The binder covered a largely helical surface of a bacterial peroxiredoxin, where nonpolar side chains lay beside a cluster of acidic ones and a few neighbouring loop residues. The binder was a nanobody, and it reached this surface with its three variable loops, CDR1, CDR2 and CDR3. All structures and binding effects described here were computed, and none was measured.

Target sequence: MANKLFMMLQNTTPSNPHALGAPFFQAAAAATMDYEVEVVLTADAGLLMKKGVAENLRVKEGSPKSVYDFIKDAYDAGVVFKVCTPALELNNFTKDDLIEECSGVVGGAYVVEMVMDDDVKTLSY

Starting nanobody: QVQLQESGGGLVQAGGSLRLSCAASGNISSRSAMGWYRQAPGKEREFVAGINGNGGTRYADSVKGRFTISRDNAKNTVYLQMNSLKPEDTAVYYCAVLRLTIRYGLIREIYWGQGTQVTVSS

Predicted starting complex, target first:
Amino acid sequence: MANKLFMMLQNTTPSNPHALGAPFFQAAAAATMDYEVEVVLTADAGLLMKKGVAENLRVKEGSPKSVYDFIKDAYDAGVVFKVCTPALELNNFTKDDLIEECSGVVGGAYVVEMVMDDDVKTLSY
Amino acid sequence: QVQLQESGGGLVQAGGSLRLSCAASGNISSRSAMGWYRQAPGKEREFVAGINGNGGTRYADSVKGRFTISRDNAKNTVYLQMNSLKPEDTAVYYCAVLRLTIRYGLIREIYWGQGTQVTVSS
Repeated sequence: MANKLFMMLQNTTPSNPHALGAPFFQAAAAATMDYEVEVVLTADAGLLMKKGVAENLRVKEGSPKSVYDFIKDAYDAGVVFKVCTPALELNNFTKDDLIEECSGVVGGAYVVEMVMDDDVKTLSY
Repeated sequence: QVQLQESGGGLVQAGGSLRLSCAASGNISSRSAMGWYRQAPGKEREFVAGINGNGGTRYADSVKGRFTISRDNAKNTVYLQMNSLKPEDTAVYYCAVLRLTIRYGLIREIYWGQGTQVTVSS
């Protein structure tokens, strides 16, 4: 029985703030249900792991919580965050620019390995 | 209910070390995030360090490299090893447990200890 949720965020980007809530909420919710949860951010979604970005984003204008607050809540619940190498390259930043909550950088082969693993359920945004 | 008991505070000279402990009891999951906050007189309570159920840690910039958070899940206890203490670290240190629950949205509950005084003299 699968006990791991793997989420790939590609279209969850700063240019669409309304889309930035649900993926982090669902990741946190799964973690509170004792599933292992890993989120990989690629393409422009990777910007959410760059220092200074998510803390200046709100899902809704005027909200007391930033997108970074949602990321911290998910991280505190045990969610593991990683970024894909292309996100760094396309957006011209390095792993030294990553927030503390991001545990590392992975390649595209890693994503395929996780998706093809029968013990892993996948969700894509 | 969640109950938190801090210990290990006291008076120490600058450059010295202290180890704070916080034992949690009650309705708490071993996956709950635990951490430490501090409050100096006349200032707002500030985050110091946190550790999640997977062992992932976070630190305030002001304590990175000097403080180390750890947990013993068998004892439901979190520790803060404080090295190279400075007078600026003088504060009441509060243990905190974060409980996230899913009910009509994500509900974040923080349970606080009563605090333990840390005083760093020059």

Residues are numbered sequentially along each chain, without an antibody numbering scheme. Every mutation was in the nanobody, and each design was built from and compared with the best one so far, the incumbent.

## Design 1: Ala33His and Arg58Asn

Ala33 in CDR1 rested against the target's Asp76. Arg58 in CDR2 lay against the target's Lys72, Tyr75 and Glu101, forming salt bridges with Asp76 and Glu101. This design was predicted to perform worse than the incumbent. It had no reliable placement on the target. Lost charge pairing or crowding by histidine could have been responsible.

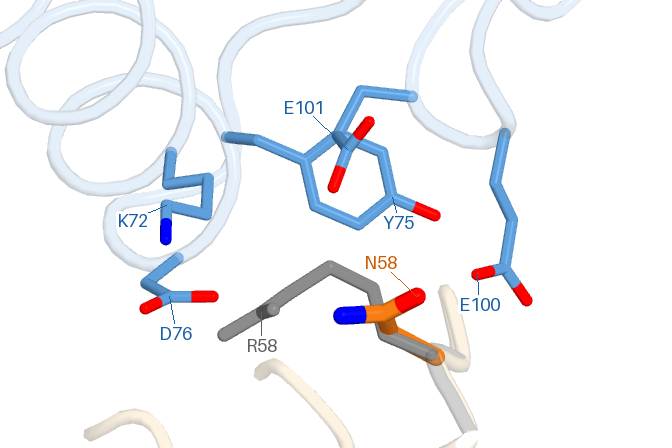
Arg58Asn laid onto the earlier pose near target Lys72, Tyr75, Asp76 and Glu101, with the old side chain gray, the new one orange and target residues blue. In every panel, a dashed line is a polar contact in that particular model; the text goes by what most predictions agree on, which may be fewer bonds.

## Design 2: Leu106Tyr and Arg108Asn

In CDR3, Leu106 touched the target's Phe25, and Arg108 formed a salt bridge with its Asp73. The modelled bond with the target was weaker than the incumbent's. The binding position became uncertain. Asparagine cannot supply a positive charge, and tyrosine may have been too bulky, but the effects could not be separated.

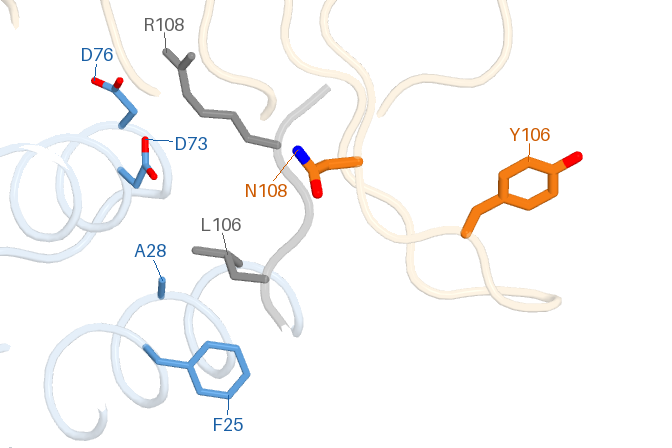
Leu106Tyr and Arg108Asn laid onto the earlier pose near target Phe25, Ala28, Asp73 and Asp76.

## Design 3: Asn54His

Asn54 in CDR2 made a hydrogen bond to the backbone of the target's Gly78. The computed verdict on Asn54His was a probable impairment. No dependable pose emerged, so one can only infer that histidine's rigid, polar ring fitted poorly beside this target loop.

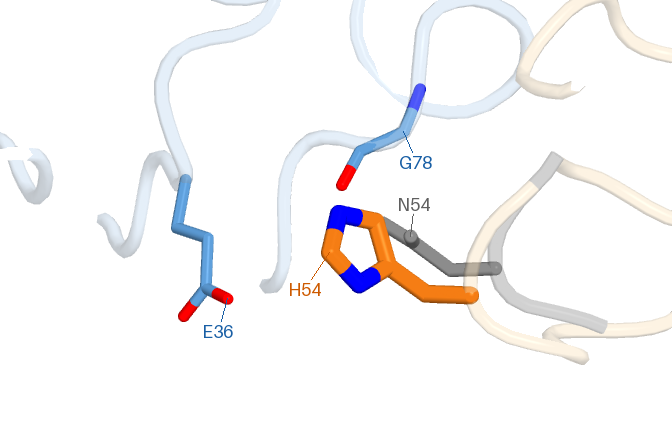
Asn54His with target Glu36 and Gly78.

## Design 4: Leu106Phe

Leu106, in contact with the target's Phe25, was changed on its own. Against the target, the phenylalanine form was predicted to do worse than the incumbent. It could not be placed with confidence. Both side chains are hydrophobic, which suggested that shape mattered: a neighbouring aromatic ring does not guarantee room for another.

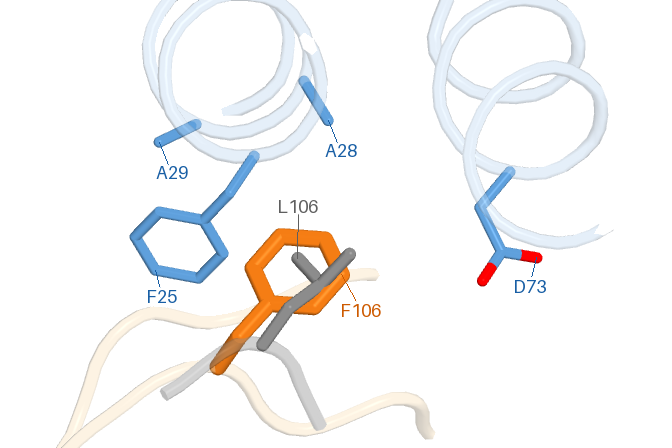
Leu106Phe with target Phe25, Ala28, Ala29 and Asp73.

## Design 5: Gly56Ser and Leu106Pro

Gly56 in CDR2 only grazed the target's Tyr75, while Leu106 leaned on its Phe25. Predicted binding was weaker than in the incumbent, and the pose was unresolved. Glycine permits backbone angles that other residues resist, and proline restricts them sharply, so either mutation might have distorted its loop.

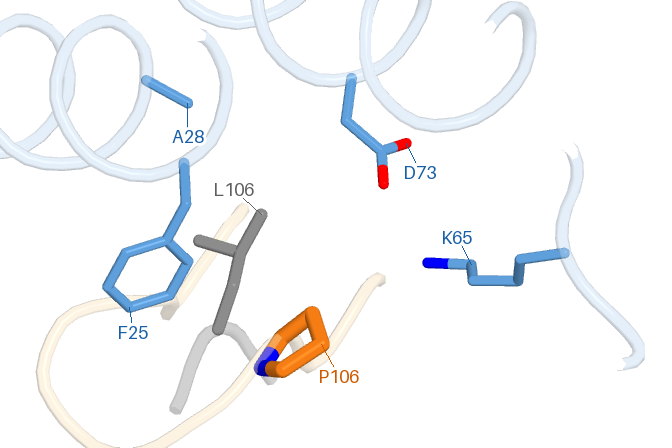
Leu106Pro with target Phe25, Ala28, Lys65 and Asp73.

## Design 6: Thr57Asp and Arg108Lys

The backbone of Thr57 in CDR2 was hydrogen-bonded to the target's Tyr75, and Arg108 paired with its Asp73. Computation pointed to a probable impairment, with no trustworthy pose. Aspartate added negative charge near an acidic surface, while lysine kept arginine's charge but lacked its forked hydrogen-bonding tip. Either could have mattered.

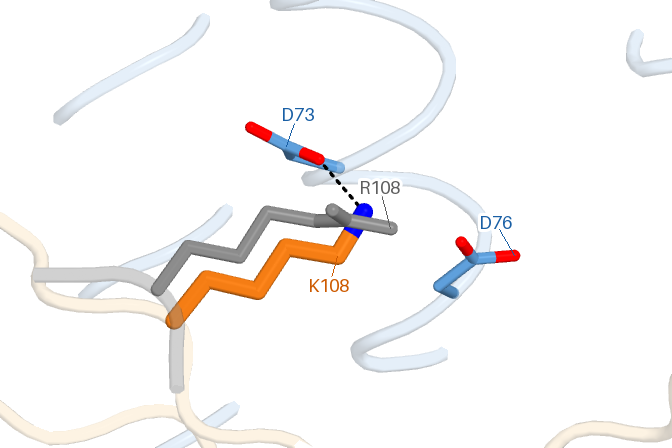
Arg108Lys with target Asp73 and Asp76.

## Design 7: Arg31Lys and Leu100Phe

Arg31 in CDR1 formed a salt bridge with the target's Asp34, and Leu100 in CDR3 sat against its Thr32 and Ala77. This design was predicted to perform far better than the incumbent and replaced it.

Lys31 scarcely reached Asp34. Phe100 kept leucine's contacts and extended to the target's Asp73 and Asp76, while the binder's Ile102 gained contact with Thr32. Fuller packing by the ring was a plausible explanation, although neither mutation was tested alone.

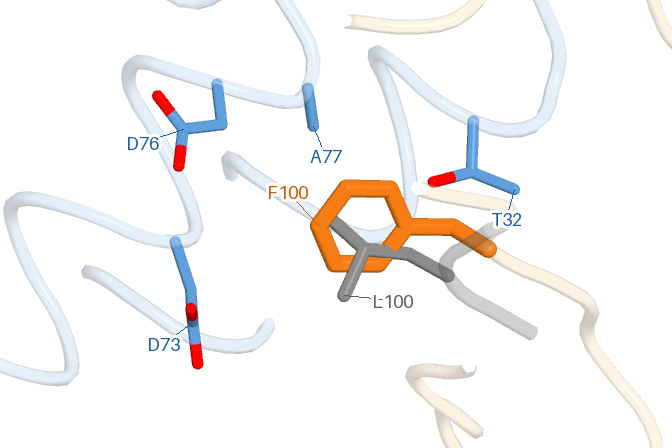
Leu100Phe with target Thr32, Asp73, Asp76 and Ala77.

## Design 8: Gly56Ile and Phe100Thr

Gly56 brushed the target's Tyr75, and Phe100 spanned its Thr32, Asp73, Asp76 and Ala77. The variant's bond with the target was modelled as far weaker than the incumbent's. No convincing arrangement was found. Threonine may have left a gap where the ring had been, and isoleucine may have strained CDR2.

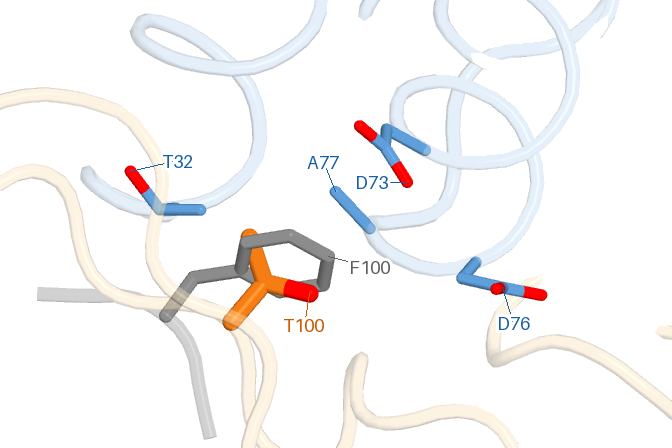
Phe100Thr with target Thr32, Asp73, Asp76 and Ala77.

## Design 9: Ile102Tyr and Leu106Ile

In CDR3, Ile102 touched the target's Ala29, Thr32 and Met33, and Leu106 its Phe25 and Thr32. The prediction was a probable impairment.

Tyr102 retained only Met33. Ile106 kept Phe25 but exchanged Thr32 for Ala28 and Ala29, and the binder's Arg58 lost a contact with the target's Glu100. The new shapes seemed to fit the helix less well, particularly around Thr32.

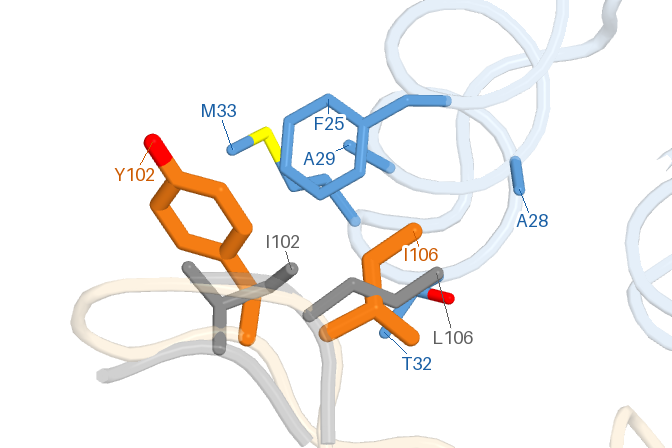
Leu106Ile and Ile102Tyr with target Phe25, Ala28, Ala29, Thr32 and Met33.

## Design 10: Gly56Leu

Gly56, with its marginal contact to the target's Tyr75, was the only residue changed. The leucine form was predicted to perform far worse than the incumbent, and its placement was uncertain. Together with the serine and isoleucine designs, this suggested that the position needed glycine's small size or backbone freedom. It also meant that design 8 could not be blamed on Phe100Thr alone.

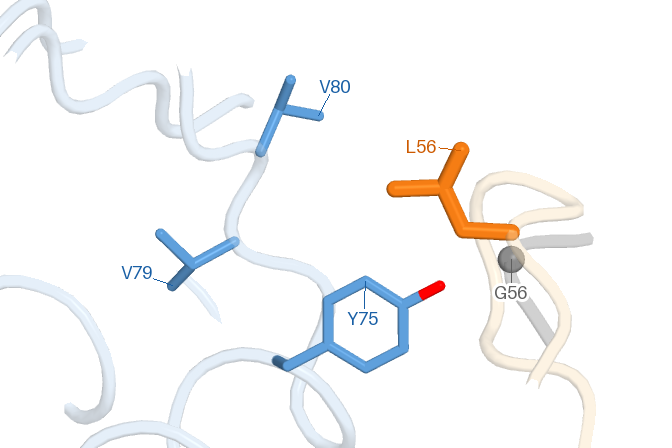
Gly56Leu with target Tyr75, Val79 and Val80.

## Design 11: Asn54Leu

The incumbent still had Asn54, hydrogen-bonded to the backbone of the target's Gly78. In the Asn54Leu variant, predicted binding was stronger, and it became the incumbent.

Leu54 lay against Gly78 without the hydrogen bond. An exposed hydrogen bond often adds little, because water offers a substitute. Given the earlier histidine result, the gain probably reflected leucine's nonpolar, adaptable shape more than added size.

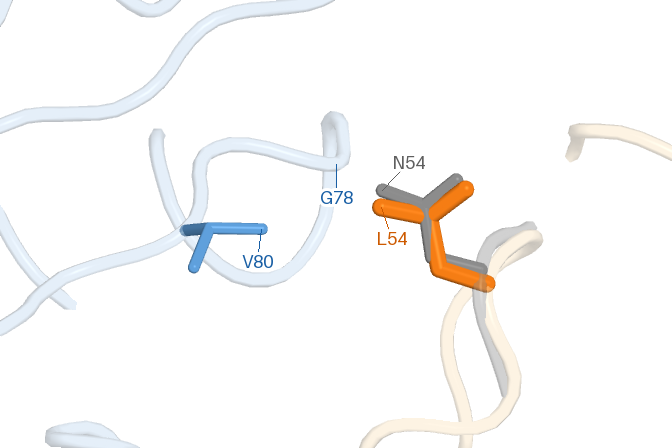
Asn54Leu with target Gly78 and Val80.

## Design 12: Tyr59His and Ile102Leu

Tyr59 in CDR2 made a backbone hydrogen bond to the target's Glu100, and Ile102 contacted its Ala29, Thr32 and Met33. The pair was computed to be a probable improvement, and both were carried forward.

His59 kept the backbone bond and also hydrogen-bonded to Glu100 through its side chain. Leu102 touched the same residues as isoleucine, while the binder's Leu106 lost a contact with the target's Ala28. The added hydrogen bond may have helped, but so may a subtly better fit by leucine.

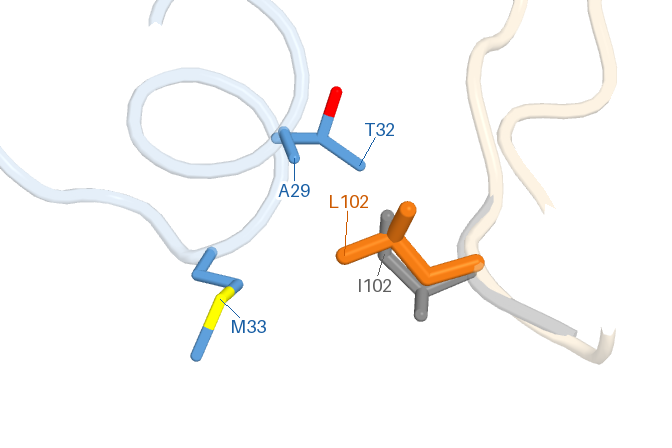
Ile102Leu with target Ala29, Thr32 and Met33.

## Design 13: Leu98Phe and Leu106Gln

Leu98 in CDR3 rested on the target's Asp76, and Leu106 on its Phe25 and Thr32. Against the target, this form was expected to perform far worse than the incumbent.

Phe98 hardly met Asp76, and Gln106 made no lasting contact. The binder's Arg108 gained a salt bridge to Asp76, which apparently could not make up for the lost packing at these positions.

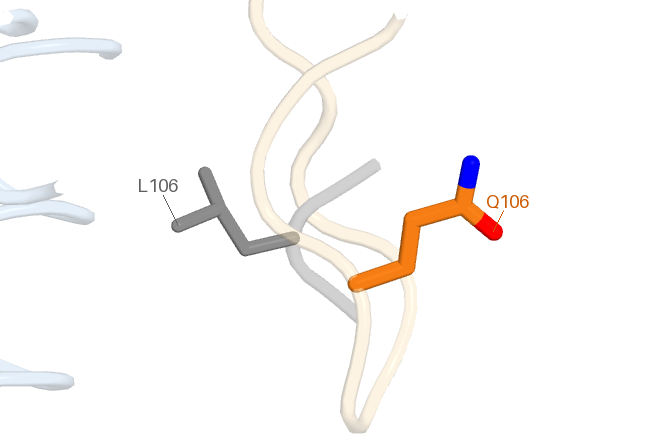
Leu106Gln, with the old binder laid onto the new pose and no target residue close enough to draw.

## Design 14: Thr57Lys and Leu102His

Thr57 bonded through its backbone to the target's Tyr75, and Leu102 covered its Ala29, Thr32 and Met33. The modelled bond with the target was weaker than the incumbent's.

Lys57 preserved the backbone hydrogen bond. His102 lost Ala29, and the binder's Leu106 shifted from Thr32 to Ala28. As with tyrosine, a polar ring at position 102 may have suited this mostly nonpolar patch poorly, though a cost from lysine could not be excluded.

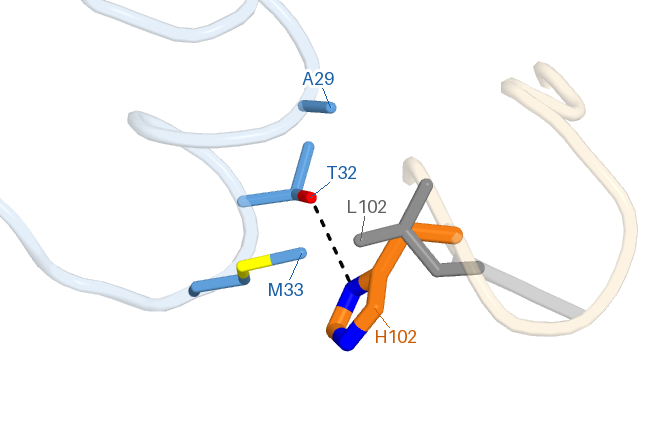
Leu102His with target Ala29, Thr32 and Met33.

## Design 15: Lys31Leu and Arg108Leu

Lys31 lay at the fringe of the target's Asp34, while Arg108 held its salt bridge with Asp73. The prediction was a large probable impairment, with no settled pose. Both mutations removed positive charge near target acids. Arg108 had the firmer contact and was the likelier loss, but this remained an inference.

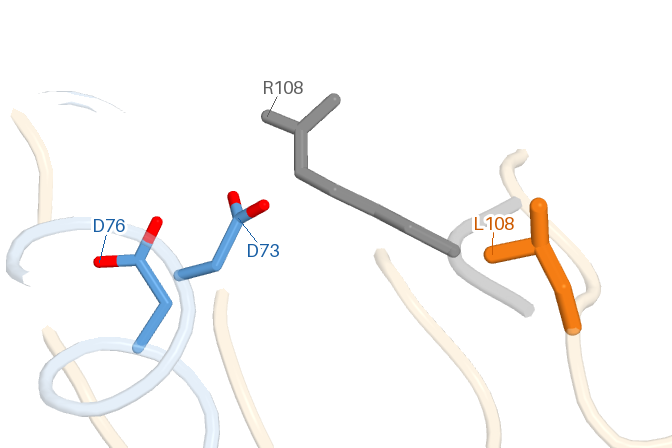
Arg108Leu laid onto the earlier pose near target Asp73 and Asp76.

## Design 16: Arg58Val and Phe100Tyr

Arg58 lay along the target's Tyr75, Glu101 and like-charged Lys72, and formed a salt bridge with Asp76. Phe100 contacted the target's Thr32, Asp73, Asp76 and Ala77. This design was predicted to perform far worse than the incumbent and could not be reliably positioned. Valine lacked arginine's reach and charge, and tyrosine's hydroxyl may have been hard to bury.

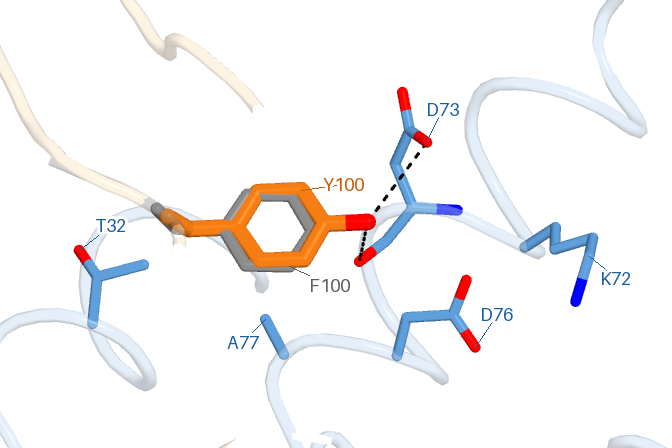
Phe100Tyr with target Thr32, Lys72, Asp73, Asp76 and Ala77.

## Design 17: Phe100Asn and Gly105Ile

Phe100 bridged the target's Thr32 and the helix bearing Asp73, Asp76 and Ala77, while Gly105 in CDR3 skimmed its Phe25. Computed binding was far weaker than in the incumbent.

Asn100 touched and hydrogen-bonded to Thr32 but lost the other helix. Ile105 made no consistent contact, and the binder's Arg108 gained packing against Asp73. The new interactions seemed a poor exchange for the ring's coverage, although replacing glycine may also have disturbed the loop.

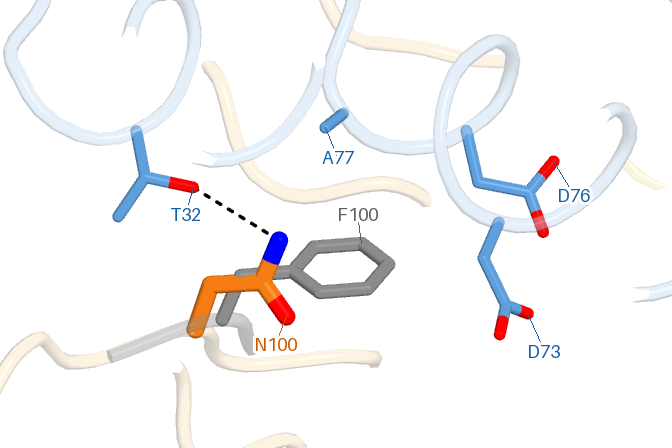
Phe100Asn with target Thr32, Asp73, Asp76 and Ala77.

## The resulting nanobody

Design 12 was the best overall, carrying Arg31Lys, Asn54Leu, Tyr59His, Leu100Phe and Ile102Leu. It was predicted to bind far better than the starting nanobody, and its interface was modelled with confidence.

Final sequence: QVQLQESGGGLVQAGGSLRLSCAASGNISSKSAMGWYRQAPGKEREFVAGINGLGGTRHADSVKGRFTISRDNAKNTVYLQMNSLKPEDTAVYYCAVLRFTLRYGLIREIYWGQGTQVTVSS

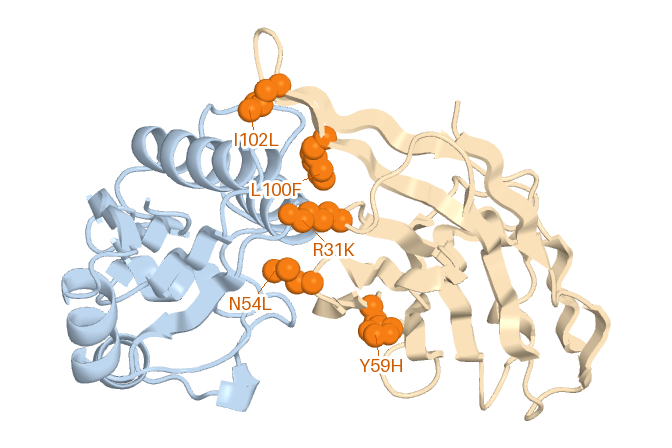
The whole final complex, with the target pale blue, the binder pale orange and side chains that differ from the start shown as orange spheres.

## What this target wants

The predictions favored nonpolar CDR3 side chains along the target helix running from Phe25 to Met33: leucine at binder positions 102 and 106, and phenylalanine at 100, reaching across to Asp73, Asp76 and Ala77. Beside the target's Gly78, they favored leucine at binder position 54.

On the acidic side, the favored design kept Arg58 paired with the target's Asp76 and Arg108 with its Asp73. The binder's Ala33, Asn52 and Leu98 also met Asp76, Asn52 and Thr57 hydrogen-bonded to the target's Tyr75, and His59 to its Glu100. The salt bridge from binder position 31 to Asp34 appeared dispensable.

The clearest things to avoid, each predicted from a lone mutation, were leucine in place of the binder's Gly56, histidine at 54 and phenylalanine at 106. Paired mutations argued more tentatively against replacing Arg58, Arg108 or Phe100, and against polar rings at 102.